# A minibinder against a putative restriction endonuclease domain

A surface rich in leucine poses a problem of fit. Nonpolar side chains can be buried in many arrangements, so a partner must find one that leaves neither gaps nor clashes, while also satisfying any polar groups it covers. The site considered here combines such side chains with an exposed β-strand edge, and belongs to a putative restriction endonuclease domain-containing protein from Streptomycetaceae. All structures and binding effects described are computed, not measured.

Target sequence: MRARSGRWTADELLDLAEDTHHRVELIGGTLLLSPRESVSHQRAAARLAASLSSRAPTAFEVLEAVNVLVPDGLLIPDLVVADAAAAARAGATLHADDVVVAIEIASPSTKVIDRRTKPGLYAAAGVPHYWRVDLDPAPRLHLGRLAPDGGGYLDRTVGPGGSTALTDPFPLGLDPAALRR

Starting binder, 71 residues: RKLTKEEAEEVVKAADEDFEVVEAKYLADGTIIIVIKANPSSSDLSDDEFILKMGRIAAAILQYLKEKKKQ

Predicted structure:
Amino acid sequence: MRARSGRWTADELLDLAEDTHHRVELIGGTLLLSPRESVSHQRAAARLAASLSSRAPTAFEVLEAVNVLVPDGLLIPDLVVADAAAAARAGATLHADDVVVAIEIASPSTKVIDRRTKPGLYAAAGVPHYWRVDLDPAPRLHLGRLAPDGGGYLDRTVGPGGSTALTDPFPLGLDPAALRR
Amino acid sequence: RKLTKEEAEEVVKAADEDFEVVEAKYLADGTIIIVIKANPSSSDLSDDEFILKMGRIAAAILQYLKEKKKQ
């Protein structure tokens, strides 16, 4: 049986990324080197993570900025809702098979990639839910559910001044305004 | 302190001469996008081999940025 020699580990890349203050994502033949996110981005991530964690059943775990391995890349969603048992066994990287929700919070530089490119990668990996959070000019949620044919996401949008109650992946109320001051 | 396309080309070629930089973009918030293509027949690579090579190239670029920052 052949060993897993030659495989680049997420731990090695994370050590270098931390030293240079960059997040590194691999999207096919494209390297995306992103700086630290703004305070407003980090606040939205923390508030959404707290909201999800307060409601998540013990079968799920909410994690921030973990590496997710997909067929054609290595991605770092701002948040994931993952299978808790898989998360307990994981090192620095989750397999996409164990991710229930991948969440990207928009920044000016990543907004197009999150809308145009990442949905295809997460869909090909079979991730059941892909959420995008816009903060500017006002908070907005795009709640994507994997289409039955697996070719993309069916979006439901919650705008500023709105709120929504979800049943999937678990019962949860979401209010976009709560992610911003 | 931008990484120039020429610098990216040198780093990528030193890391794996079968790869070359197609484009290097710098966004207003400091995000760096480097598009890399295999040259010549990368179509023979498995998905695992391709990811490994891209990871090594990313590490080389990050090491270069770390060393440039020390100067």

In the starting model, the binder's second strand pairs with the target, its I32, I34 and I36 forming backbone hydrogen bonds to target L33, L31 and G29, respectively. The binder's second helix lies across target W8, L13, L31 and their neighbours, while binder L27, D29 and T31 gather around target S109. Each variant is made from, and compared with, the best design so far, called the reference.

## 1. L27→I

Swapping L27→I in the binder's first strand leaves predicted binding unchanged. Both isomers rest against target S109. Binder A28 now also touches that serine and binder T31 reaches target S34, but neither contact brings a net benefit. A small polar loop residue offers little nonpolar surface, which may explain the indifference to branching. The starting design remains the reference.

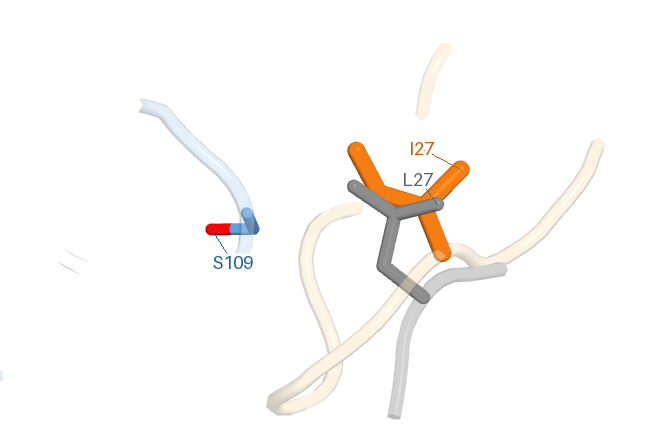
L27→I beside target S109, with the old side chain in gray, the new one in orange and target residues in blue. Dashes in these pictures mark polar contacts in a single prediction; the text counts only contacts that most of the models share.

## 2. G55→Y

With G55→Y in the binder's second helix, the modelled interface is about as good as before. Glycine only grazes target W8 and L26, whereas tyrosine reaches target L13, V24 and L74. Covering these nonpolar residues should help in principle, so the rigid ring or its hydroxyl may carry an offsetting cost. The swap is not kept.

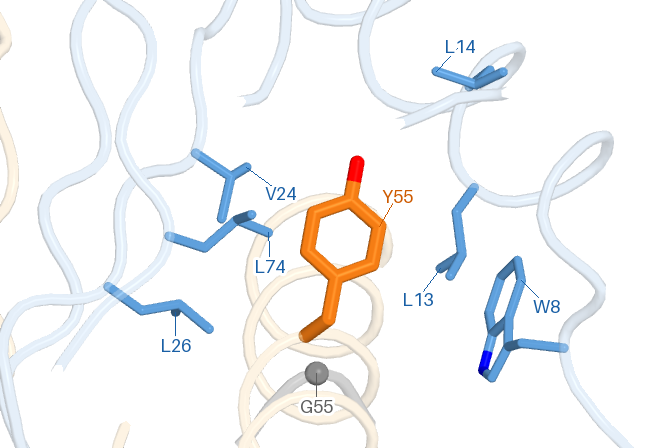
G55→Y among target W8, L13, L14, V24, L26 and L74.

## 3. L52→A and L62→R

Together, L52→A and L62→R, both in the second helix, are predicted to destabilize the complex severely. In the reference, binder L52 has only a glancing contact with target W8, but L62 nestles among target L16, A17, T20, H22 and V24. The variant cannot be placed reliably, so its contacts are unknown. Putting a charge into that largely nonpolar niche is a plausible cause, although the loss of L52 may contribute. Both swaps are dropped.

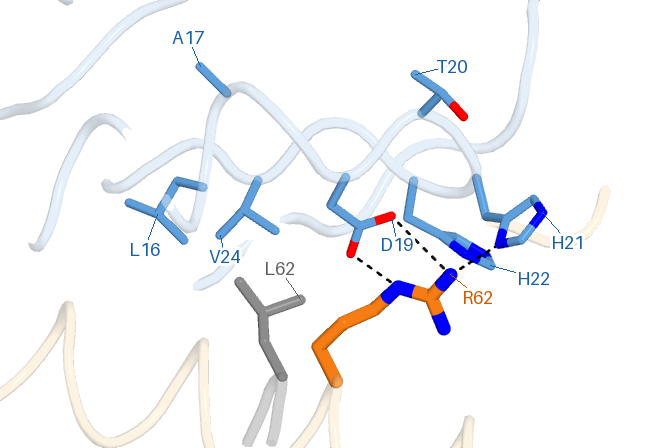
L62→R with nearby target residues, including L16, A17, T20, H22 and V24.

## 4. T31→Y

The swap T31→Y, in the binder's second strand, makes no appreciable difference to predicted binding. Threonine hydrogen-bonds to target S109. Tyrosine gives up that bond, spreads over target L32, S34, P35, S107 and T110, and bonds to target E37. Binder D29 also gains hydrogen bonds to target S107 and the S109 backbone. One polar arrangement seems to replace another of similar worth, and the reference keeps threonine.

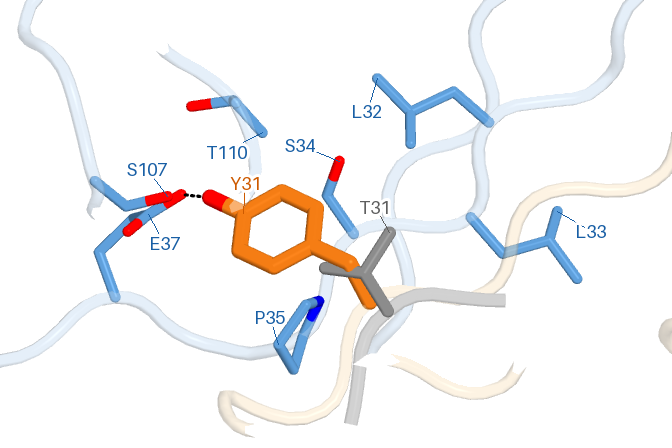
T31→Y with target L32, S34, P35, E37, S107 and T110.

## 5. I57→R

Predicted binding is sharply reduced by I57→R in the second helix. The isoleucine makes only slight contact with target L31, and the arginine variant has no dependable bound arrangement. So small a contact does not explain so large a loss. Arginine may bring charge too close to the nonpolar interface, or disturb the binder's own packing. The swap is discarded.

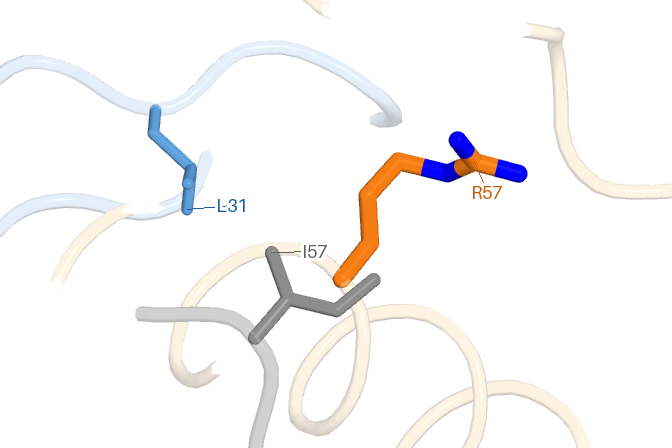
I57→R near target L31, with the variant superimposed on the earlier design's pose.

## 6. G55→L

The modelled interface improves with G55→L in the second helix. Where glycine merely brushes target W8 and L26, leucine settles against target L13, L26 and L74. The gain comes despite lost contacts between binder A59 and target W8, and between binder L62 and target V24.

Tyrosine also adds bulk here without benefit, so filling space is evidently not enough. Leucine's smaller, wholly aliphatic side chain probably suits this leucine-lined hollow better. This variant becomes the reference.

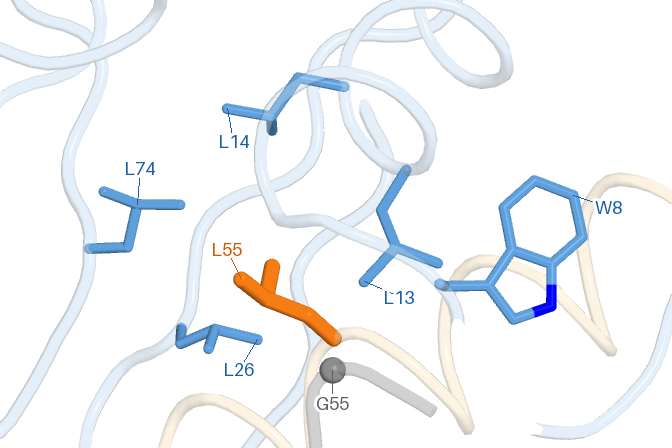
G55→L among target W8, L13, L14, L26 and L74.

## 7. K66→E

Reversing a charge with K66→E, further along the second helix, leaves predicted binding where it was. Lysine's salt bridge to target D19 disappears, and glutamate lies against target T20. Elsewhere, binder I34 gains contact with target L31, and binder L55 with target A10. The salt bridge may be worth little, as is common where water competes for both charges. Lysine stays.

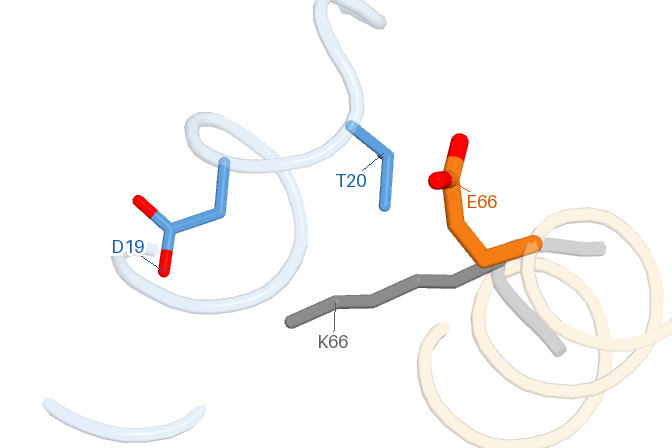
K66→E beside target D19 and T20.

## 8. K66→Q

A variant carrying K66→Q is expected to be neither a stronger nor a weaker binder. Glutamine also forfeits the bridge to target D19 and only skims target T20, while binder L55 again reaches target A10. With positive, negative and neutral residues faring alike, charge at this helical position appears unimportant. The reference stands.

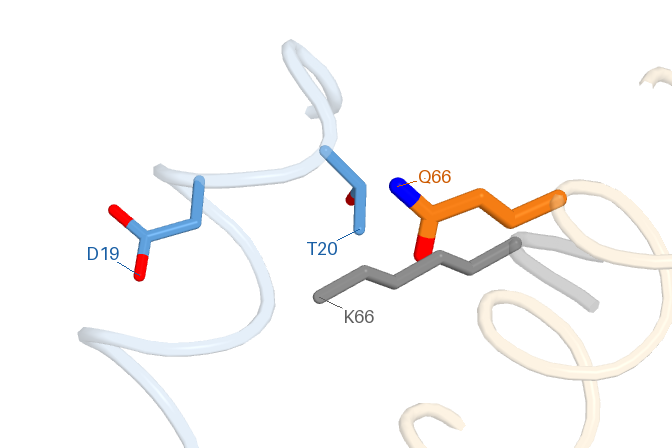
K66→Q beside target D19 and T20.

## 9. A58→W

When A58→W is introduced into the second helix, the modelled interface deteriorates drastically. The alanine methyl group sits against target V24 and L31, and with tryptophan no trustworthy complex emerges. If a methyl already reaches the target, an indole ring probably has nowhere to go without forcing the surfaces apart. Alanine is retained.

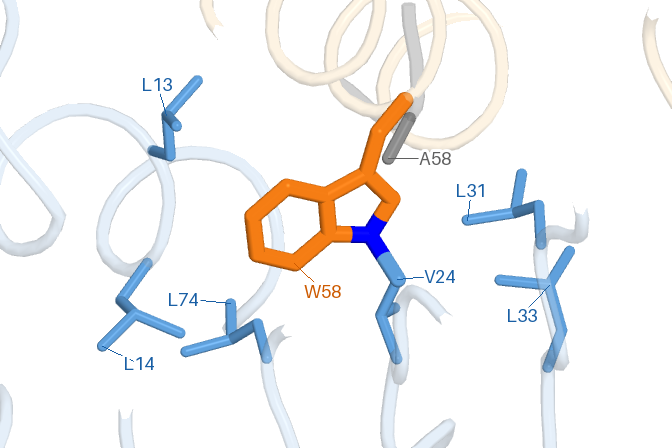
A58→W among target L13, L14, V24, L31, L33 and L74.

## 10. I36→L

In the second strand, I36→L is predicted to stabilize the complex. Like isoleucine, leucine makes a backbone hydrogen bond to target G29 and a nonpolar contact with target L31. The differences appear elsewhere, as binder I34 meets target L31, M54 meets target T30, and L55 meets target A10.

Moving the branch point may let strand and helix seat more closely. However, the I34 and L55 contacts also arise with K66→E without benefit, so they are an incomplete explanation. The swap joins L55 in the new reference.

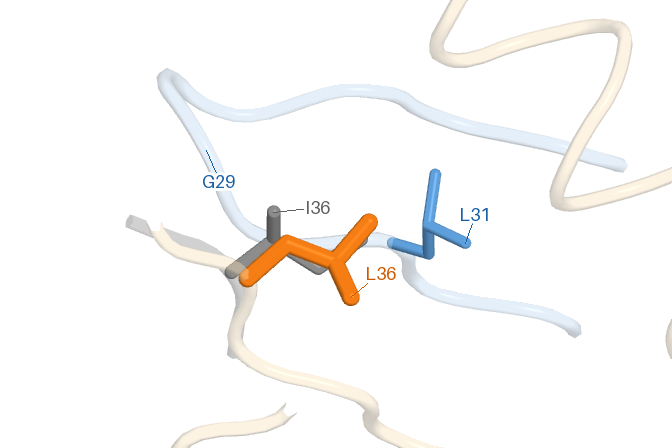
I36→L with target G29 and L31.

## 11. L27→M

Predicted binding is unchanged by L27→M in the first strand. Leucine scarcely reaches target S109 in the current reference, and flexible methionine makes fuller contact, while binder K66 loses touch with target T20. As with isoleucine, a different nonpolar shape beside this serine seems to offer little. The swap is left behind.

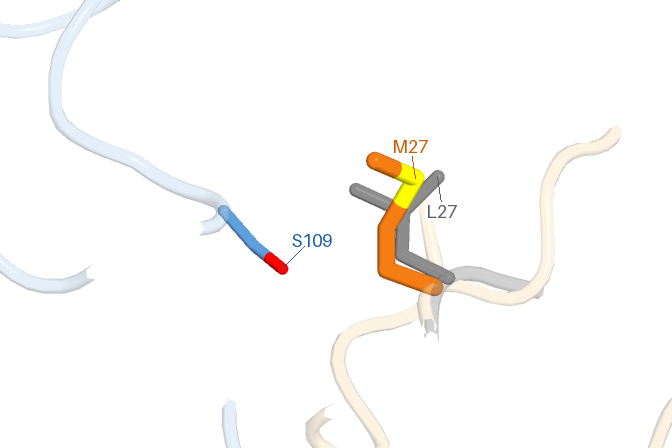
L27→M beside target S109.

## 12. T31→I

With T31→I in the second strand, the modelled interface holds steady. Isoleucine cannot make threonine's hydrogen bond to target S109, but lies against that residue and target L32 and S34. The contact between binder K66 and target T20 is lost. Added packing may compensate for the missing bond, and the reference remains as it is.

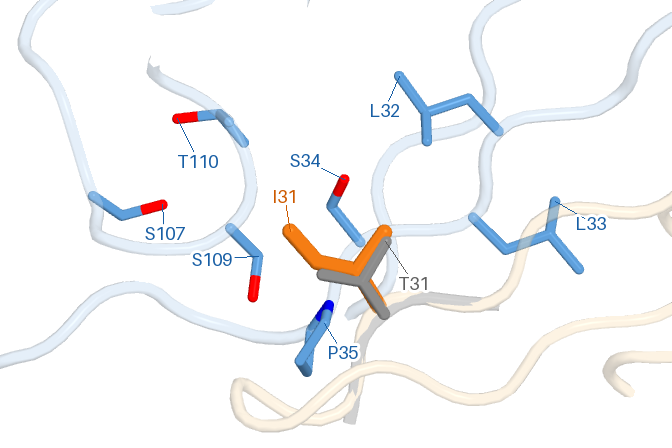
T31→I with neighbouring target residues, including L32, S34 and S109.

## 13. T31→N and I33→V

Combining T31→N and I33→V in the second strand gives a variant expected to be a weaker binder. Asparagine preserves the hydrogen bond to target S109, adds one to target S34 and touches target L32. Binder D29 also gains a bond to target S107 and contact with S109. Valine, however, only grazes target T30, L31 and L32, whereas isoleucine presses against L32.

The extra polar bonds may fail to repay the lost nonpolar packing. Asparagine is also a poorer strand former than threonine, so either swap could be responsible. Neither is kept.

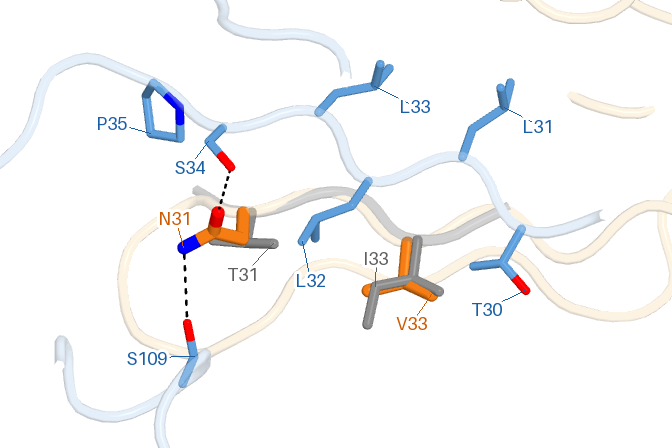
T31→N and I33→V with target T30, L31, L32, S34 and S109.

## 14. I32→V and I51→R

Predicted binding is improved by the pair I32→V, in the second strand, and I51→R, in the second helix. Valine preserves both the backbone hydrogen bond and the packing with target L33. Arginine keeps isoleucine's contact with target L26 and extends to target L69, while binder K66 loses contact with target T20.

No salt bridge appears for the arginine. Its long aliphatic stem may cover the leucines while its charged tip remains in water. Because neither swap is tested alone, the credit belongs to the pair, and both enter the reference.

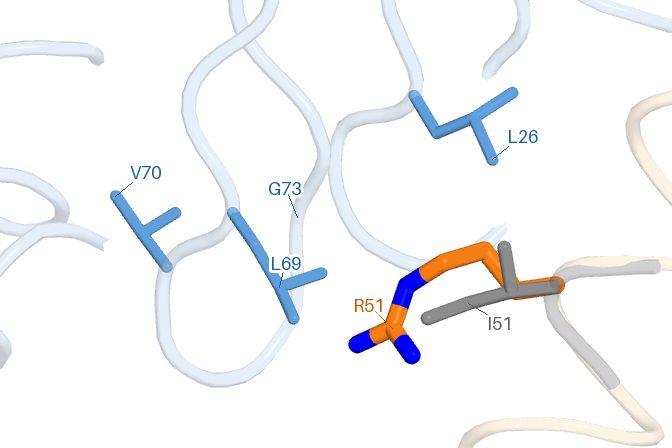
I51→R with target L26, L69, V70 and G73.

## 15. Q63→Y

The second-helix swap Q63→Y has no evident effect on predicted binding. Neither glutamine nor tyrosine holds a persistent contact with the target, so the added aromatic surface presumably finds nothing to cover. Glutamine remains.

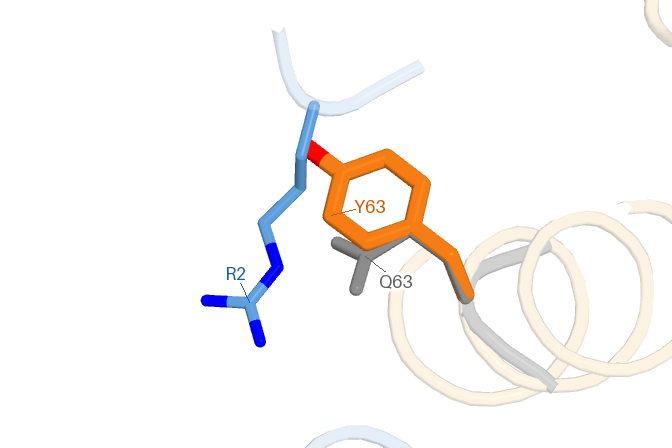
Q63→Y shown with target R2.

## 16. R56→H

After R56→H in the second helix, the complex is predicted to be about as stable as the reference. Arginine leans on target L13. Histidine instead meets target R7 and W8 and hydrogen-bonds to the W8 backbone, and binder K66 regains target T20. This looks like an even exchange of contacts, and it is not adopted.

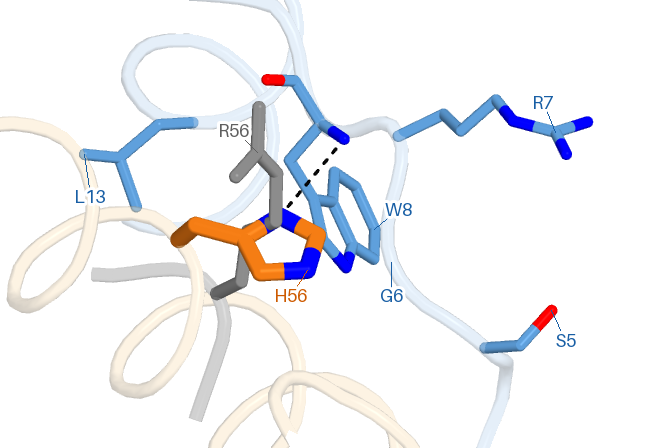
R56→H with nearby target residues, including R7, W8 and L13.

## 17. I57→L

Swapping I57→L in the second helix leaves predicted binding essentially unchanged. Isoleucine contacts target L31 in this reference, and leucine comes only just within reach. Set beside the large predicted loss with arginine, this suggests that nonpolar character matters more here than the exact contact. Isoleucine is kept.

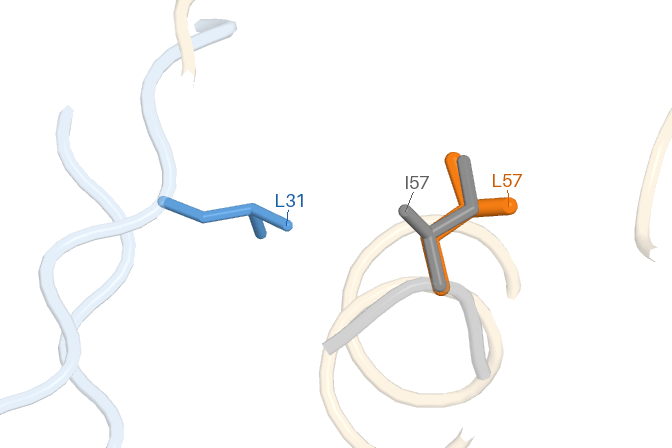
I57→L beside target L31.

## 18. T31→V

The modelled interface neither improves nor deteriorates with T31→V in the second strand. Replacing the hydroxyl with a methyl removes the hydrogen bond to target S109, but valine still touches that serine and also target S34. Binder D29 gains a bond to the S109 backbone. Threonine's bond again appears replaceable, and the reference is unaltered.

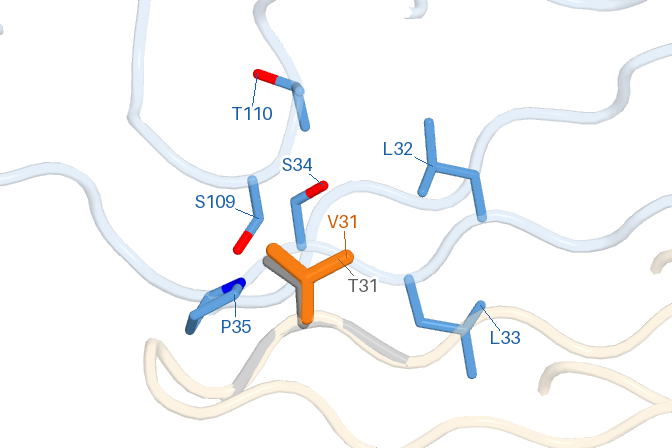
T31→V with neighbouring target residues, including L32, S34 and S109.

## The resulting design

The best design is variant 14, carrying I32→V, I36→L, I51→R and G55→L. Its interface is modelled with confidence, and it is expected to be a much stronger binder than the starting design.

Its sequence: RKLTKEEAEEVVKAADEDFEVVEAKYLADGTVIIVLKANPSSSDLSDDEFRLKMLRIAAAILQYLKEKKKQ

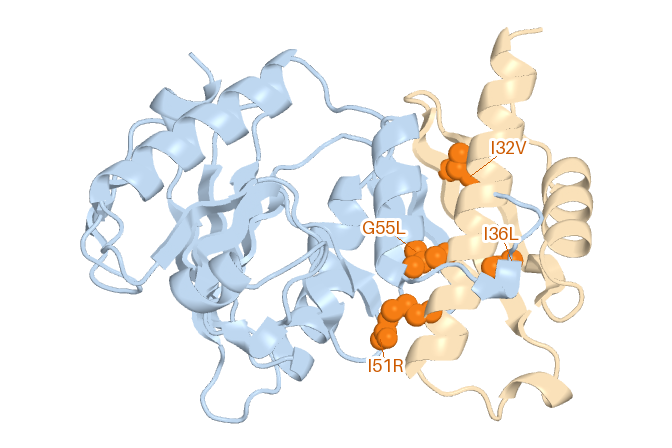
The whole final complex, with the target in pale blue, the binder in pale orange and side chains that differ from the start as orange spheres.

## What the predictions favor

The predictions favor a paired strand backed by a closely fitted, largely nonpolar helix face. Binder V32, I34 and L36 make backbone hydrogen bonds to target L33, L31 and G29, with leucine preferred to isoleucine at 36. Binder I33 covers target L32 and is prudently left at full length.

On the binder's helix, position 55 favors leucine over glycine or tyrosine, reaching target A10, L13, L14, L26 and L74. Position 58 suits a small residue, 57 an aliphatic one, and 62 probably a nonpolar one. Binder M54 and I61 add cover over the target strand. Arginine at 51 lies along target L26 and L69, though its predicted benefit is seen only together with V32.

Binder positions 27, 56, 63 and 66 tolerate the swaps tried without gain, and 31 accepts tyrosine, isoleucine or valine. The choices to avoid are great bulk at 58, arginine at 57, and the pairs L52→A with L62→R and T31→N with I33→V. Extra hydrogen bonds around the rim do not by themselves improve predicted binding, which appears to depend more on how well the binder fits the target's leucines.